Side-chain changes in a minibinder against an ArsR family regulator

The target was an ArsR family transcriptional regulator from Hyphomonadaceae.

Target sequence: MNDEIASSAFAALGHPNRIRVLRMLVRAGPDGLTVTSLRERLGVPATTFAHHLKALAEAKLVIQDKRGRELYSTANYPLIRDLASFLMVECCVDSACPPQIMETEKNLS

Starting binder sequence: DDADEIMAQIFYNLSKFIKGGGSKETQKTIKSLLKKLKKIKKSSPEVVKALDKMFENGNEIYAIIALIIIIIIFQ

Modelled complex:
């Protein structure tokens, strides 16, 4: 994952309503939610909701899919996992990897 | 609600940090926002315990933010 993709995704999450939409979709699971259900749960005007959903879709955090006559939104779990991994790799060397200071039988007694 | 506002500010500043090549000013802003989030989330012991572990290791905005993403968004 490159810095441009990660930076763009994090910028899209720079609004509390976009965080709430993503959280609702993550909690809904891989089947997602209809656009109507999302808008009803968020409780903002339709034009405001459409703007937030478009921003998330452009950042690829949300994937939209037609199922019959209904438009569904799902969280992009691979991208979300890659964003978490991107941050963990940048810091993992210092925090996640224990030093070689372990009690071992390497020391001959 | 207040937690979502602070998280939005953290993500915005993280985007700037990545785009701007790791400015020290942006890093200080993110650390301040994380301290505010810790105060609001002190009734969420999983988040508090995770933040305390990250601070003990002396590391670093990325690890703290990654853990917050995993715990708060994916719960």
């Amino acid at each position: 994952m490159n810095d441009e993709i990660a930076s763009s995704a994090f910028a899209a999450l720079g609004h509390p309503n976009r965080i709430r939409v993503l959280r609702m979709l993550v909690r809904a699971g891989p089947d997602g939610l209809t656009v109507t259900s999302l808008r009803e749960r968020l409780g903002v005007p339709a034009t405001t909701f459409a703007h937030h959903l478009k921003a998330l879709a452009e950042a690829k955090l949300v994937i939209q899919d037609k199922r019959g006559r209904e438009l569904y939104s799902t969280a992009n779990y691979p991208l979300i996992r890659d964003l978490a991994s991107f941050l963990m790799v940048e810091c993992c060397v210092d925090s996640a990897c224990p030093p070689q200071i372990m009690e071992t039988e390497k020391n001959l007694s | 609600d207040d937690a979502d506002e602070i998280m939005a500010q953290i993500f915005y500043n993280l985007s700037k940090f990545i785009k701007g090549g790791g400015s020290k000013e942006t890093q200080k802003t993110i650390k301040s926002l994380l301290k505010k989030l810790k105060k609001i989330k002190k009734s969420s012991p999983e988040v508090v315990k995770a933040l305390d572990k990250m601070f003990e290791n002396g590391n670093e905005i990325y690890a703290i933010i990654a853990l917050i993403i995993i715990i708060i968004i994916f719960q």

Every structure and binding outcome described here was predicted by computation, and none was measured.

The first candidate, Y62K/L67K, had a predicted interface that was likely better than that of the starting design. In the binder's fourth helix, Y62 had lain against target L87, E90 and C91. Lysine gave up C91 but kept the other contacts and formed a salt bridge with E90. Its hydrocarbon stem and charged tip probably suited a leucine lying beside a glutamate. Position 67 made no lasting target contact with either side chain, although its contribution could not be separated. This candidate became the parent.

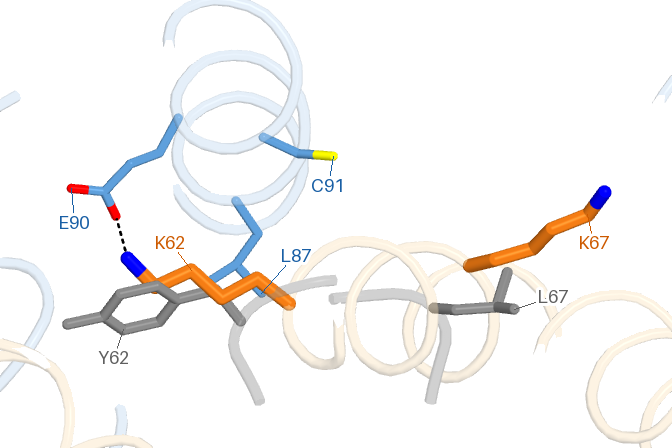
Y62K/L67K near target L87, E90 and C91, with old side chains in gray, new ones in orange and target residues in blue. Only one of the repeated predictions is pictured each time, with dashes for its possible hydrogen bonds; the description keeps to bonds found in a majority of the models.

For A66G/I70E, predicted binding to the target held steady. Binder A66, also in helix 4, had packed against target L87 and M88, whereas glycine only grazed them and A84. Glutamate at position 70 exchanged the isoleucine's contact with target A84 for one with I101. Both changes may have been harmless, or their effects may have cancelled. The parent was kept.

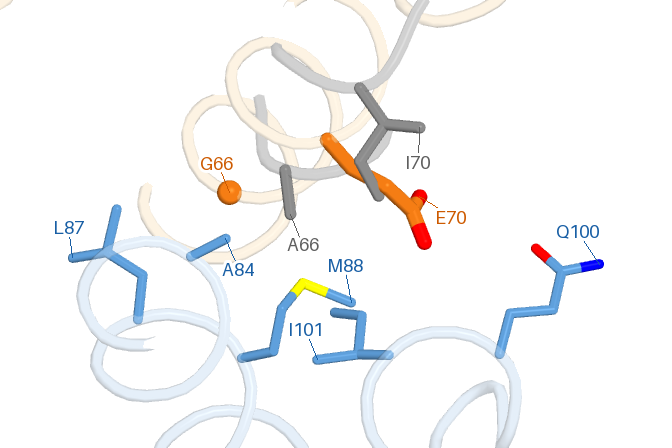
A66G/I70E near target A84, L87, M88 and I101.

Variant L14V/K53M/I70E/F74L had higher predicted affinity than the parent. In helix 1, the shorter V14 kept target F10 but lost L87. E70 and L74 lost their predecessors' contacts with target A84 and I80, respectively, and position 53 remained off the interface. Meanwhile, binder I18 gained target A6 and binder I69 gained A84. Trimming large side chains may have let their neighbors settle closer, but no single change could be credited. All four were carried forward.

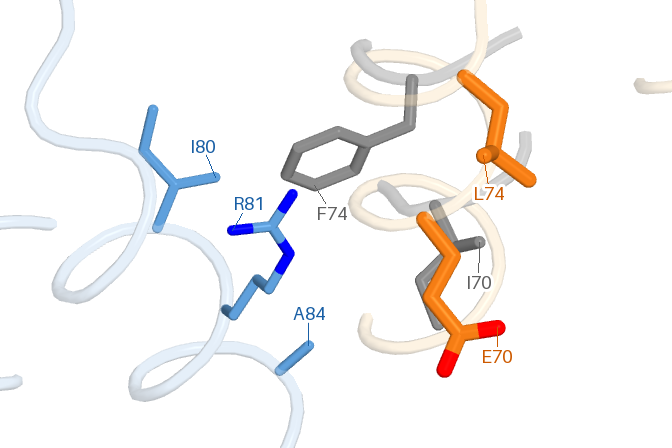
F74L and I70E near target I80, R81 and A84.

A66L was predicted to bind more loosely than the parent. The binder's alanine had nestled against target A84, L87 and M88. Leucine held none of these contacts steadily, and the binder shifted on the target. The likely explanation was lack of room: where helices pack closely, a larger hydrophobic group can force them apart. Alanine was retained.

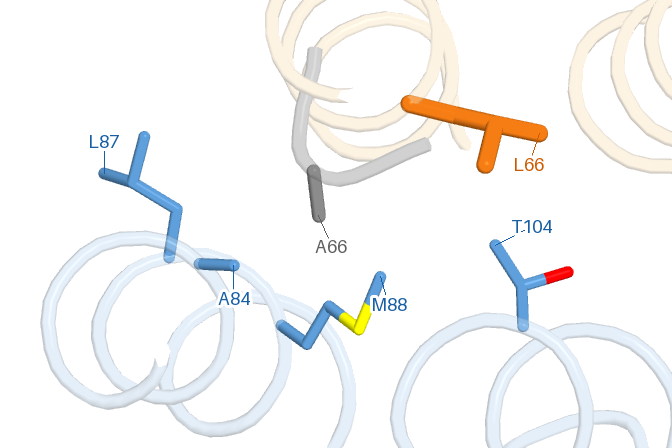
A66L near target A84, L87 and M88.

With S15P, the modelled interface was likely better than the parent's. Binder S15, in helix 1, had hydrogen-bonded to target S7 and packed against S7, F10 and A11. Proline lost the hydrogen bonds and A11 but still rested on S7 and F10. Elsewhere, binder D4 gained target I19, binder I73 lost I80, and binder K41 approached the like-charged R23. Proline usually disrupts a helix, but here its rigid, nonpolar ring may have fitted the surface better than serine did. The candidate became the parent.

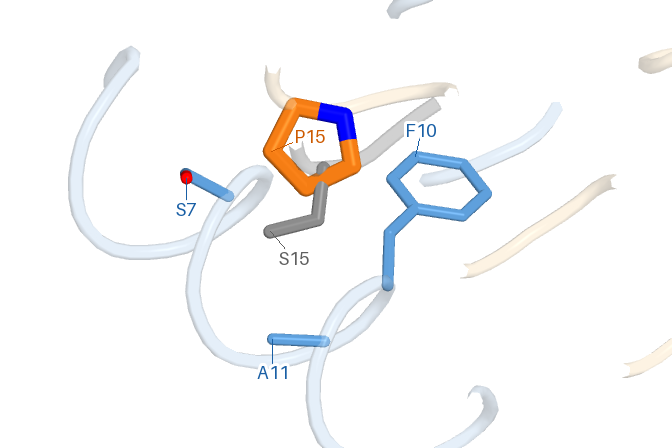
S15P near target S7, F10 and A11.

For Y12W/E60V, predicted binding was lower. Binder Y12 had only brushed target F10 and G14, and tryptophan packed more fully, against A11 and G14. In the loop before helix 4, however, E60 had rested on target C91, whereas valine merely skimmed A96. Binder D4 and I73 also lost target I19 and R23, respectively. The added aromatic packing was not enough to improve the pair, and neither change was kept.

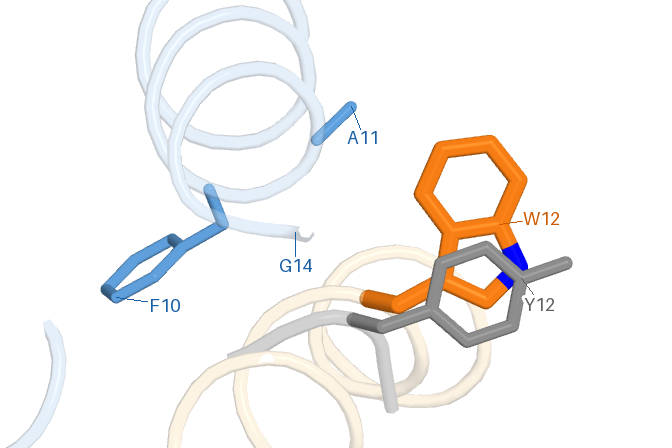
Y12W near target F10, A11 and G14.

Variant M7E/F11K had far lower predicted affinity than the parent. In helix 1, M7 had contacted target I19, and F11 had covered the hydrophobic patch of F10, L13 and I19. With charges at both positions, the binder could not be placed reliably on the target. Burying a charged group means stripping away its water, a cost this nonpolar patch probably could not repay. The pair was discarded.

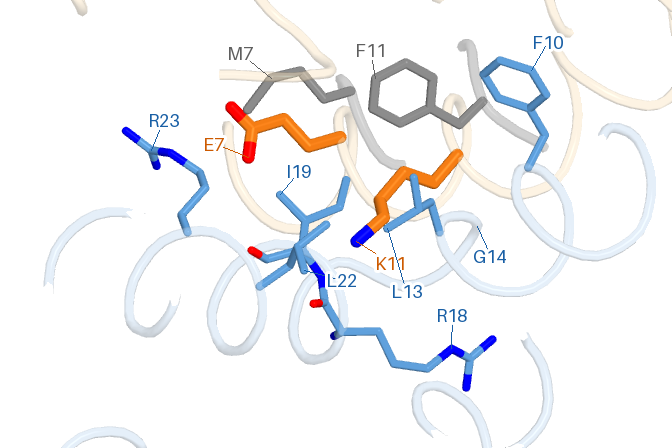
M7E/F11K laid onto the parent's pose, near target F10, L13 and I19.

The reversion E70I was modelled as probably looser than the parent. Isoleucine restored packing on target A84, which glutamate had scarcely reached, while binder D4 lost target I19 and binder I73 lost R23. The contacts gave no clear cause, but the comparison favored glutamate over isoleucine in this background, and E70 stayed.

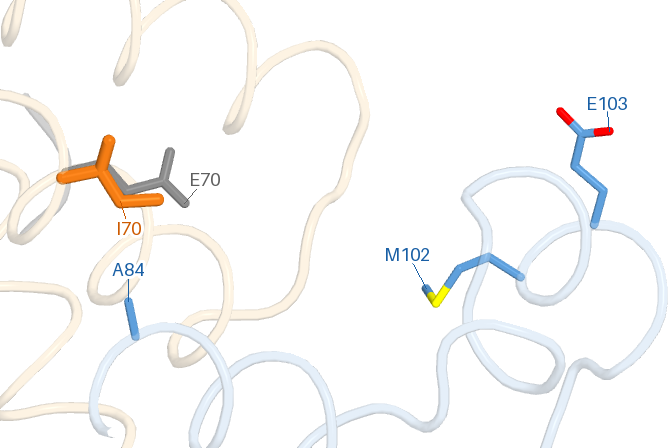
E70I near target A84, M102 and E103.

The predicted interface of E46D was likely worse than the parent's. Neither acid at this position in binder helix 3 touched the target consistently. Binder I69 lost target L83, and I73 lost R23. Aspartate is a poorer helix former than glutamate, so an indirect effect on the fold was possible, but the local contacts did not explain the result. E46 was retained.

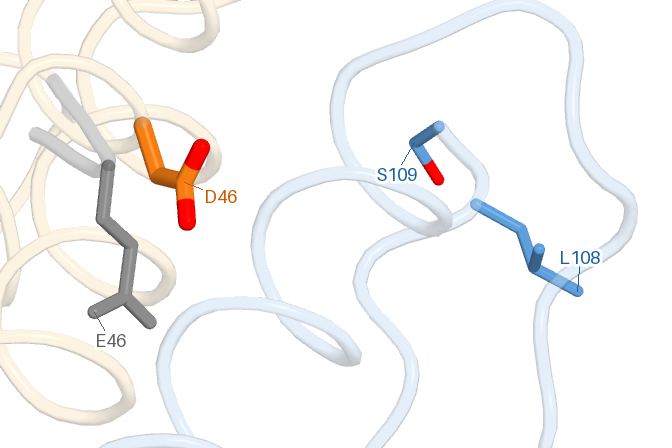
E46D with target L108 and S109.

For V14L/P15S/I18V/K62Y, predicted binding fell. Three of these changes restored starting residues: L14 regained target L87, S15 again hydrogen-bonded to S7, and Y62 recovered C91 at the cost of the salt bridge to E90. In helix 1, V18 kept target D3, S7 and F86 but exchanged A6 for F10, while binder I69 lost F10. The outcome agreed with the earlier gains without showing which change mattered most. The parent was kept.

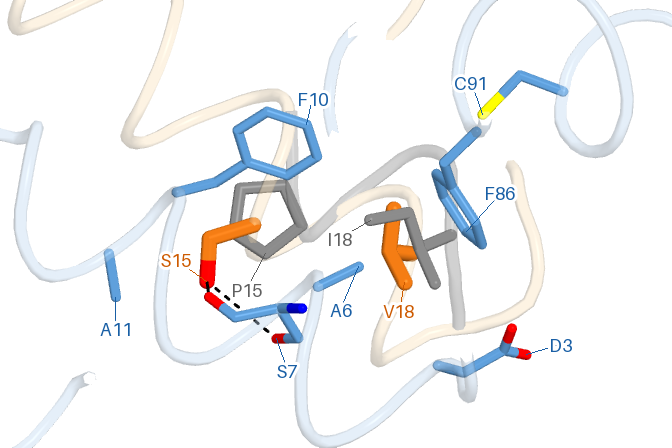
I18V and P15S near target D3, A6, S7, F10, A11 and F86.

Variant Y12F/I69V also had lower predicted affinity than the parent. Removing the hydroxyl at binder position 12 left its glancing contact with target F10 and G14 unchanged. In helix 4, I69 had reached target F10, L83 and A84, but valine, one carbon shorter, missed L83. Poorer filling of this hydrophobic site was a plausible cause, although it was not tested alone. Neither change was adopted.

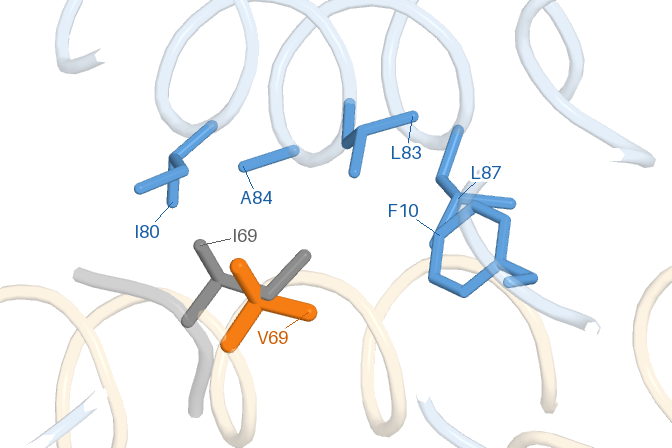
I69V near target F10, L83 and A84.

V14L/E60M was predicted to be looser than the parent. Leucine at binder position 14 contacted only target F10, as valine had, and methionine at position 60 lost the glutamate's contact with C91. Binder I18 also lost target A6. Both candidates that replaced E60 had now fared worse, which suggested a role for this loop residue, though each carried another change. The parent stood.

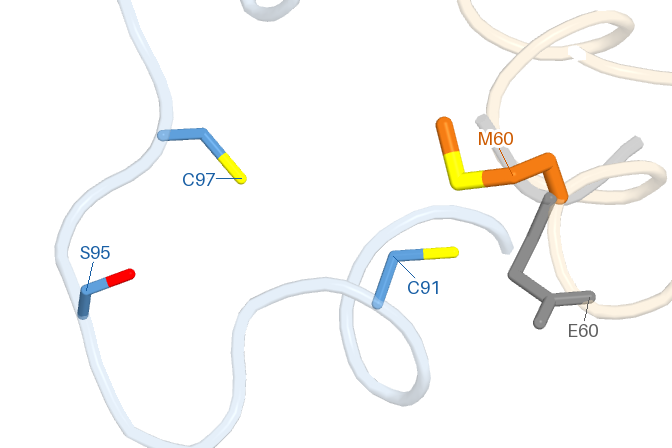
E60M near target C91, S95 and C97.

With A63F, the computed interface was likely worse than the parent's. Alanine in binder helix 4 had packed against target M88 and C91. Phenylalanine kept both and extended to C97, P98 and I101, so a wider footprint did not bring a better result. The ring may have crowded this part of the target, although the contacts did not establish that. Alanine was retained.

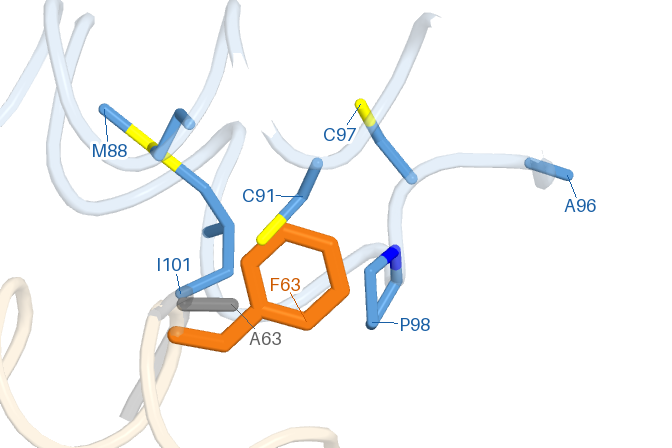
A63F near target M88, C91, C97, P98 and I101.

For E46H/A66M, predicted binding was much lower. Binder position 46 again made no lasting target contact. The flexible M66 kept the alanine's contacts with target A84, L87 and M88, but binder K62 lost L87. Crowding at position 66 would fit the earlier leucine result. Yet a change at position 46 had also been unfavorable alone, so either could have contributed. Both were dropped.

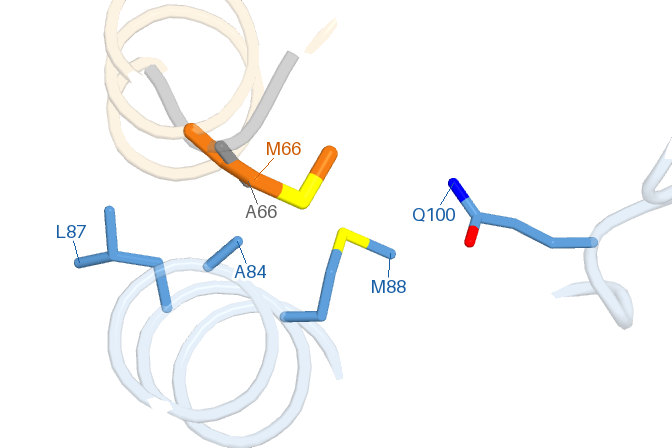
A66M near target A84, L87 and M88.

Variant A3E/F17I had higher predicted affinity than the parent. At the start of helix 1, A3 had made no steady target contact, whereas glutamate formed a salt bridge with target R23. Binder position 17 stayed off the interface. Binder K41 no longer lay close to R23 and I73 gained target L22, while M7 lost I19 and A66 lost L87. The new charge pair was the most direct explanation, though F17I could have acted through the fold. This candidate became the parent.

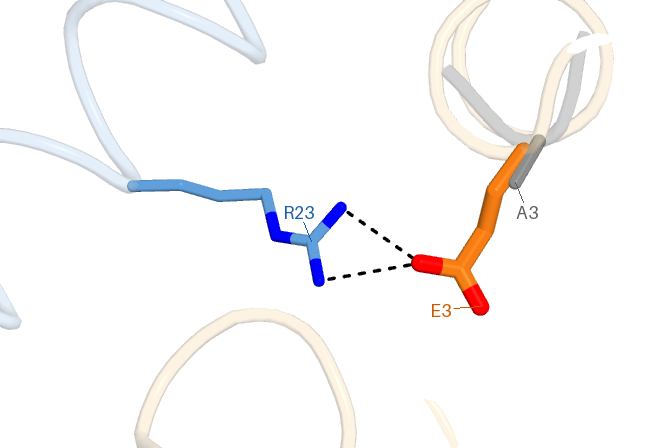
A3E near target R23.

A8Y/G20R/E70L/L74R was modelled as probably indistinguishable from the parent. Binder Y8 lay on target G14, H15 and P16, as alanine had, and the loop residue R20 of the binder did not engage the target. L70 packed on target A84, but R74 lost the contact with I80 that L74 made in the parent. The backbone hydrogen bond between binder I72 and target R23 also disappeared. Gains and losses may have balanced, and the parent was kept.

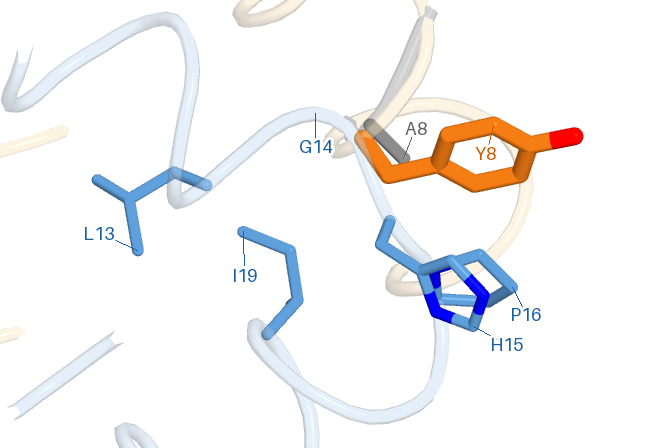
A8Y near target G14, H15 and P16.

The predicted interface of D2E/V14L was likely equal to the parent's. Binder position 2 made no steady contact with either acid. L14 added target L87 to its contact with F10, while binder D4 lost its salt bridge to target R20. Leucine thus appeared tolerable here, which cautioned against blaming it for the earlier declines. Neither change was carried forward.

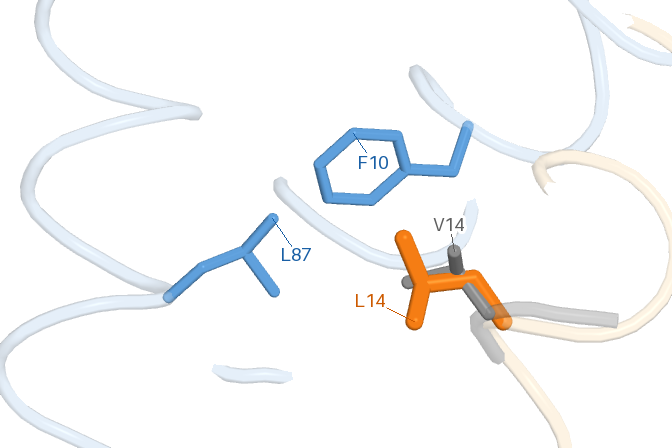
V14L near target F10 and L87.

For E56G/Q75I, predicted binding was much lower. Position 56, in binder helix 3, was off the interface before and after. The terminal Q75 had lightly touched target V26 and R27, and isoleucine lightly touched L22, R23 and V26. The binder shifted, losing the salt bridge from E3 to target R23 and the contact from E60 to C91. Glycine may have loosened helix 3, or isoleucine may have repositioned the chain end. The pair was rejected.

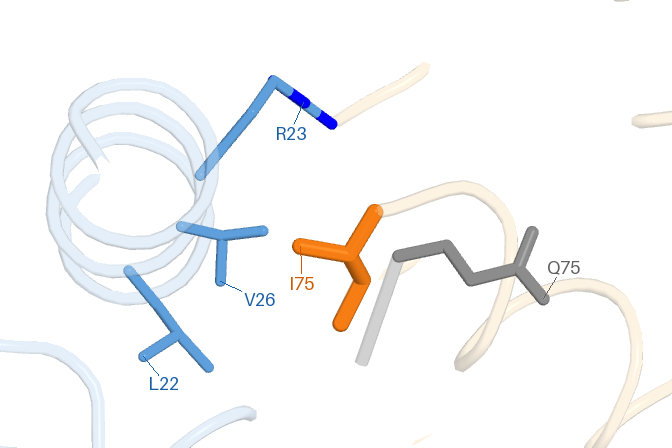
Q75I, with the parent laid onto the new pose, near target L22, R23 and V26.

The best design overall was therefore the A3E/F17I candidate, which differed from the start by A3E/L14V/S15P/F17I/K53M/Y62K/L67K/I70E/F74L. Its interface was modelled with confidence, and its predicted binding was far better than that of the starting design.

Final binder sequence: DDEDEIMAQIFYNVPKIIKGGGSKETQKTIKSLLKKLKKIKKSSPEVVKALDMMFENGNEIKAIIAKIIEIIILQ

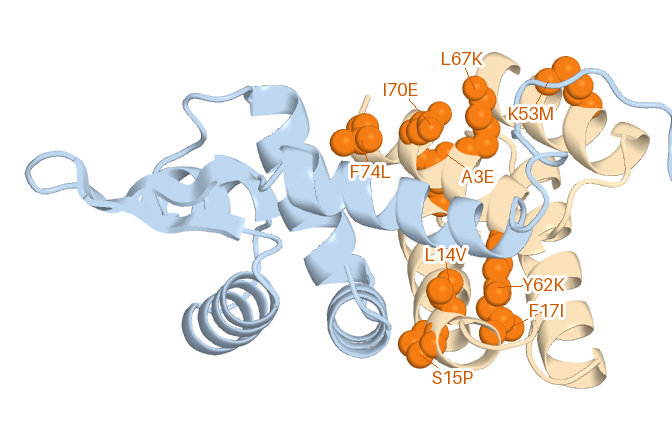
The final complex, with the target in pale blue, the binder in pale orange and side chains that differ from the start as orange spheres.

The predictions favored a hydrophobic center supplied by binder helices 1 and 4. Binder F11 covered target F10, L13 and I19, while V14, P15 and I69 also gathered around F10, with proline preferred to serine at position 15. Binder I18 lay against target A6, S7 and F86, I65 against L87, I73 against L22 and R23, and L74 against I80. Small side chains were favored at binder positions 63 and 66, facing target M88 and A84. Around this center, the favored design paired opposite charges, with binder E3 and D4 meeting target R23, D4 also meeting R20, and binder K62 meeting target E90. It also kept glutamate at binder positions 46, 60 and 70, for less clear reasons.

The predictions argued against charges at binder positions 7 and 11 together and against bulky groups at 63 or 66. More tentatively, they disfavored shortening I69, replacing E60, or combining glycine at 56 with isoleucine at 75. Throughout, close fit and complementary charge appeared to suit this target better than added hydrophobic bulk.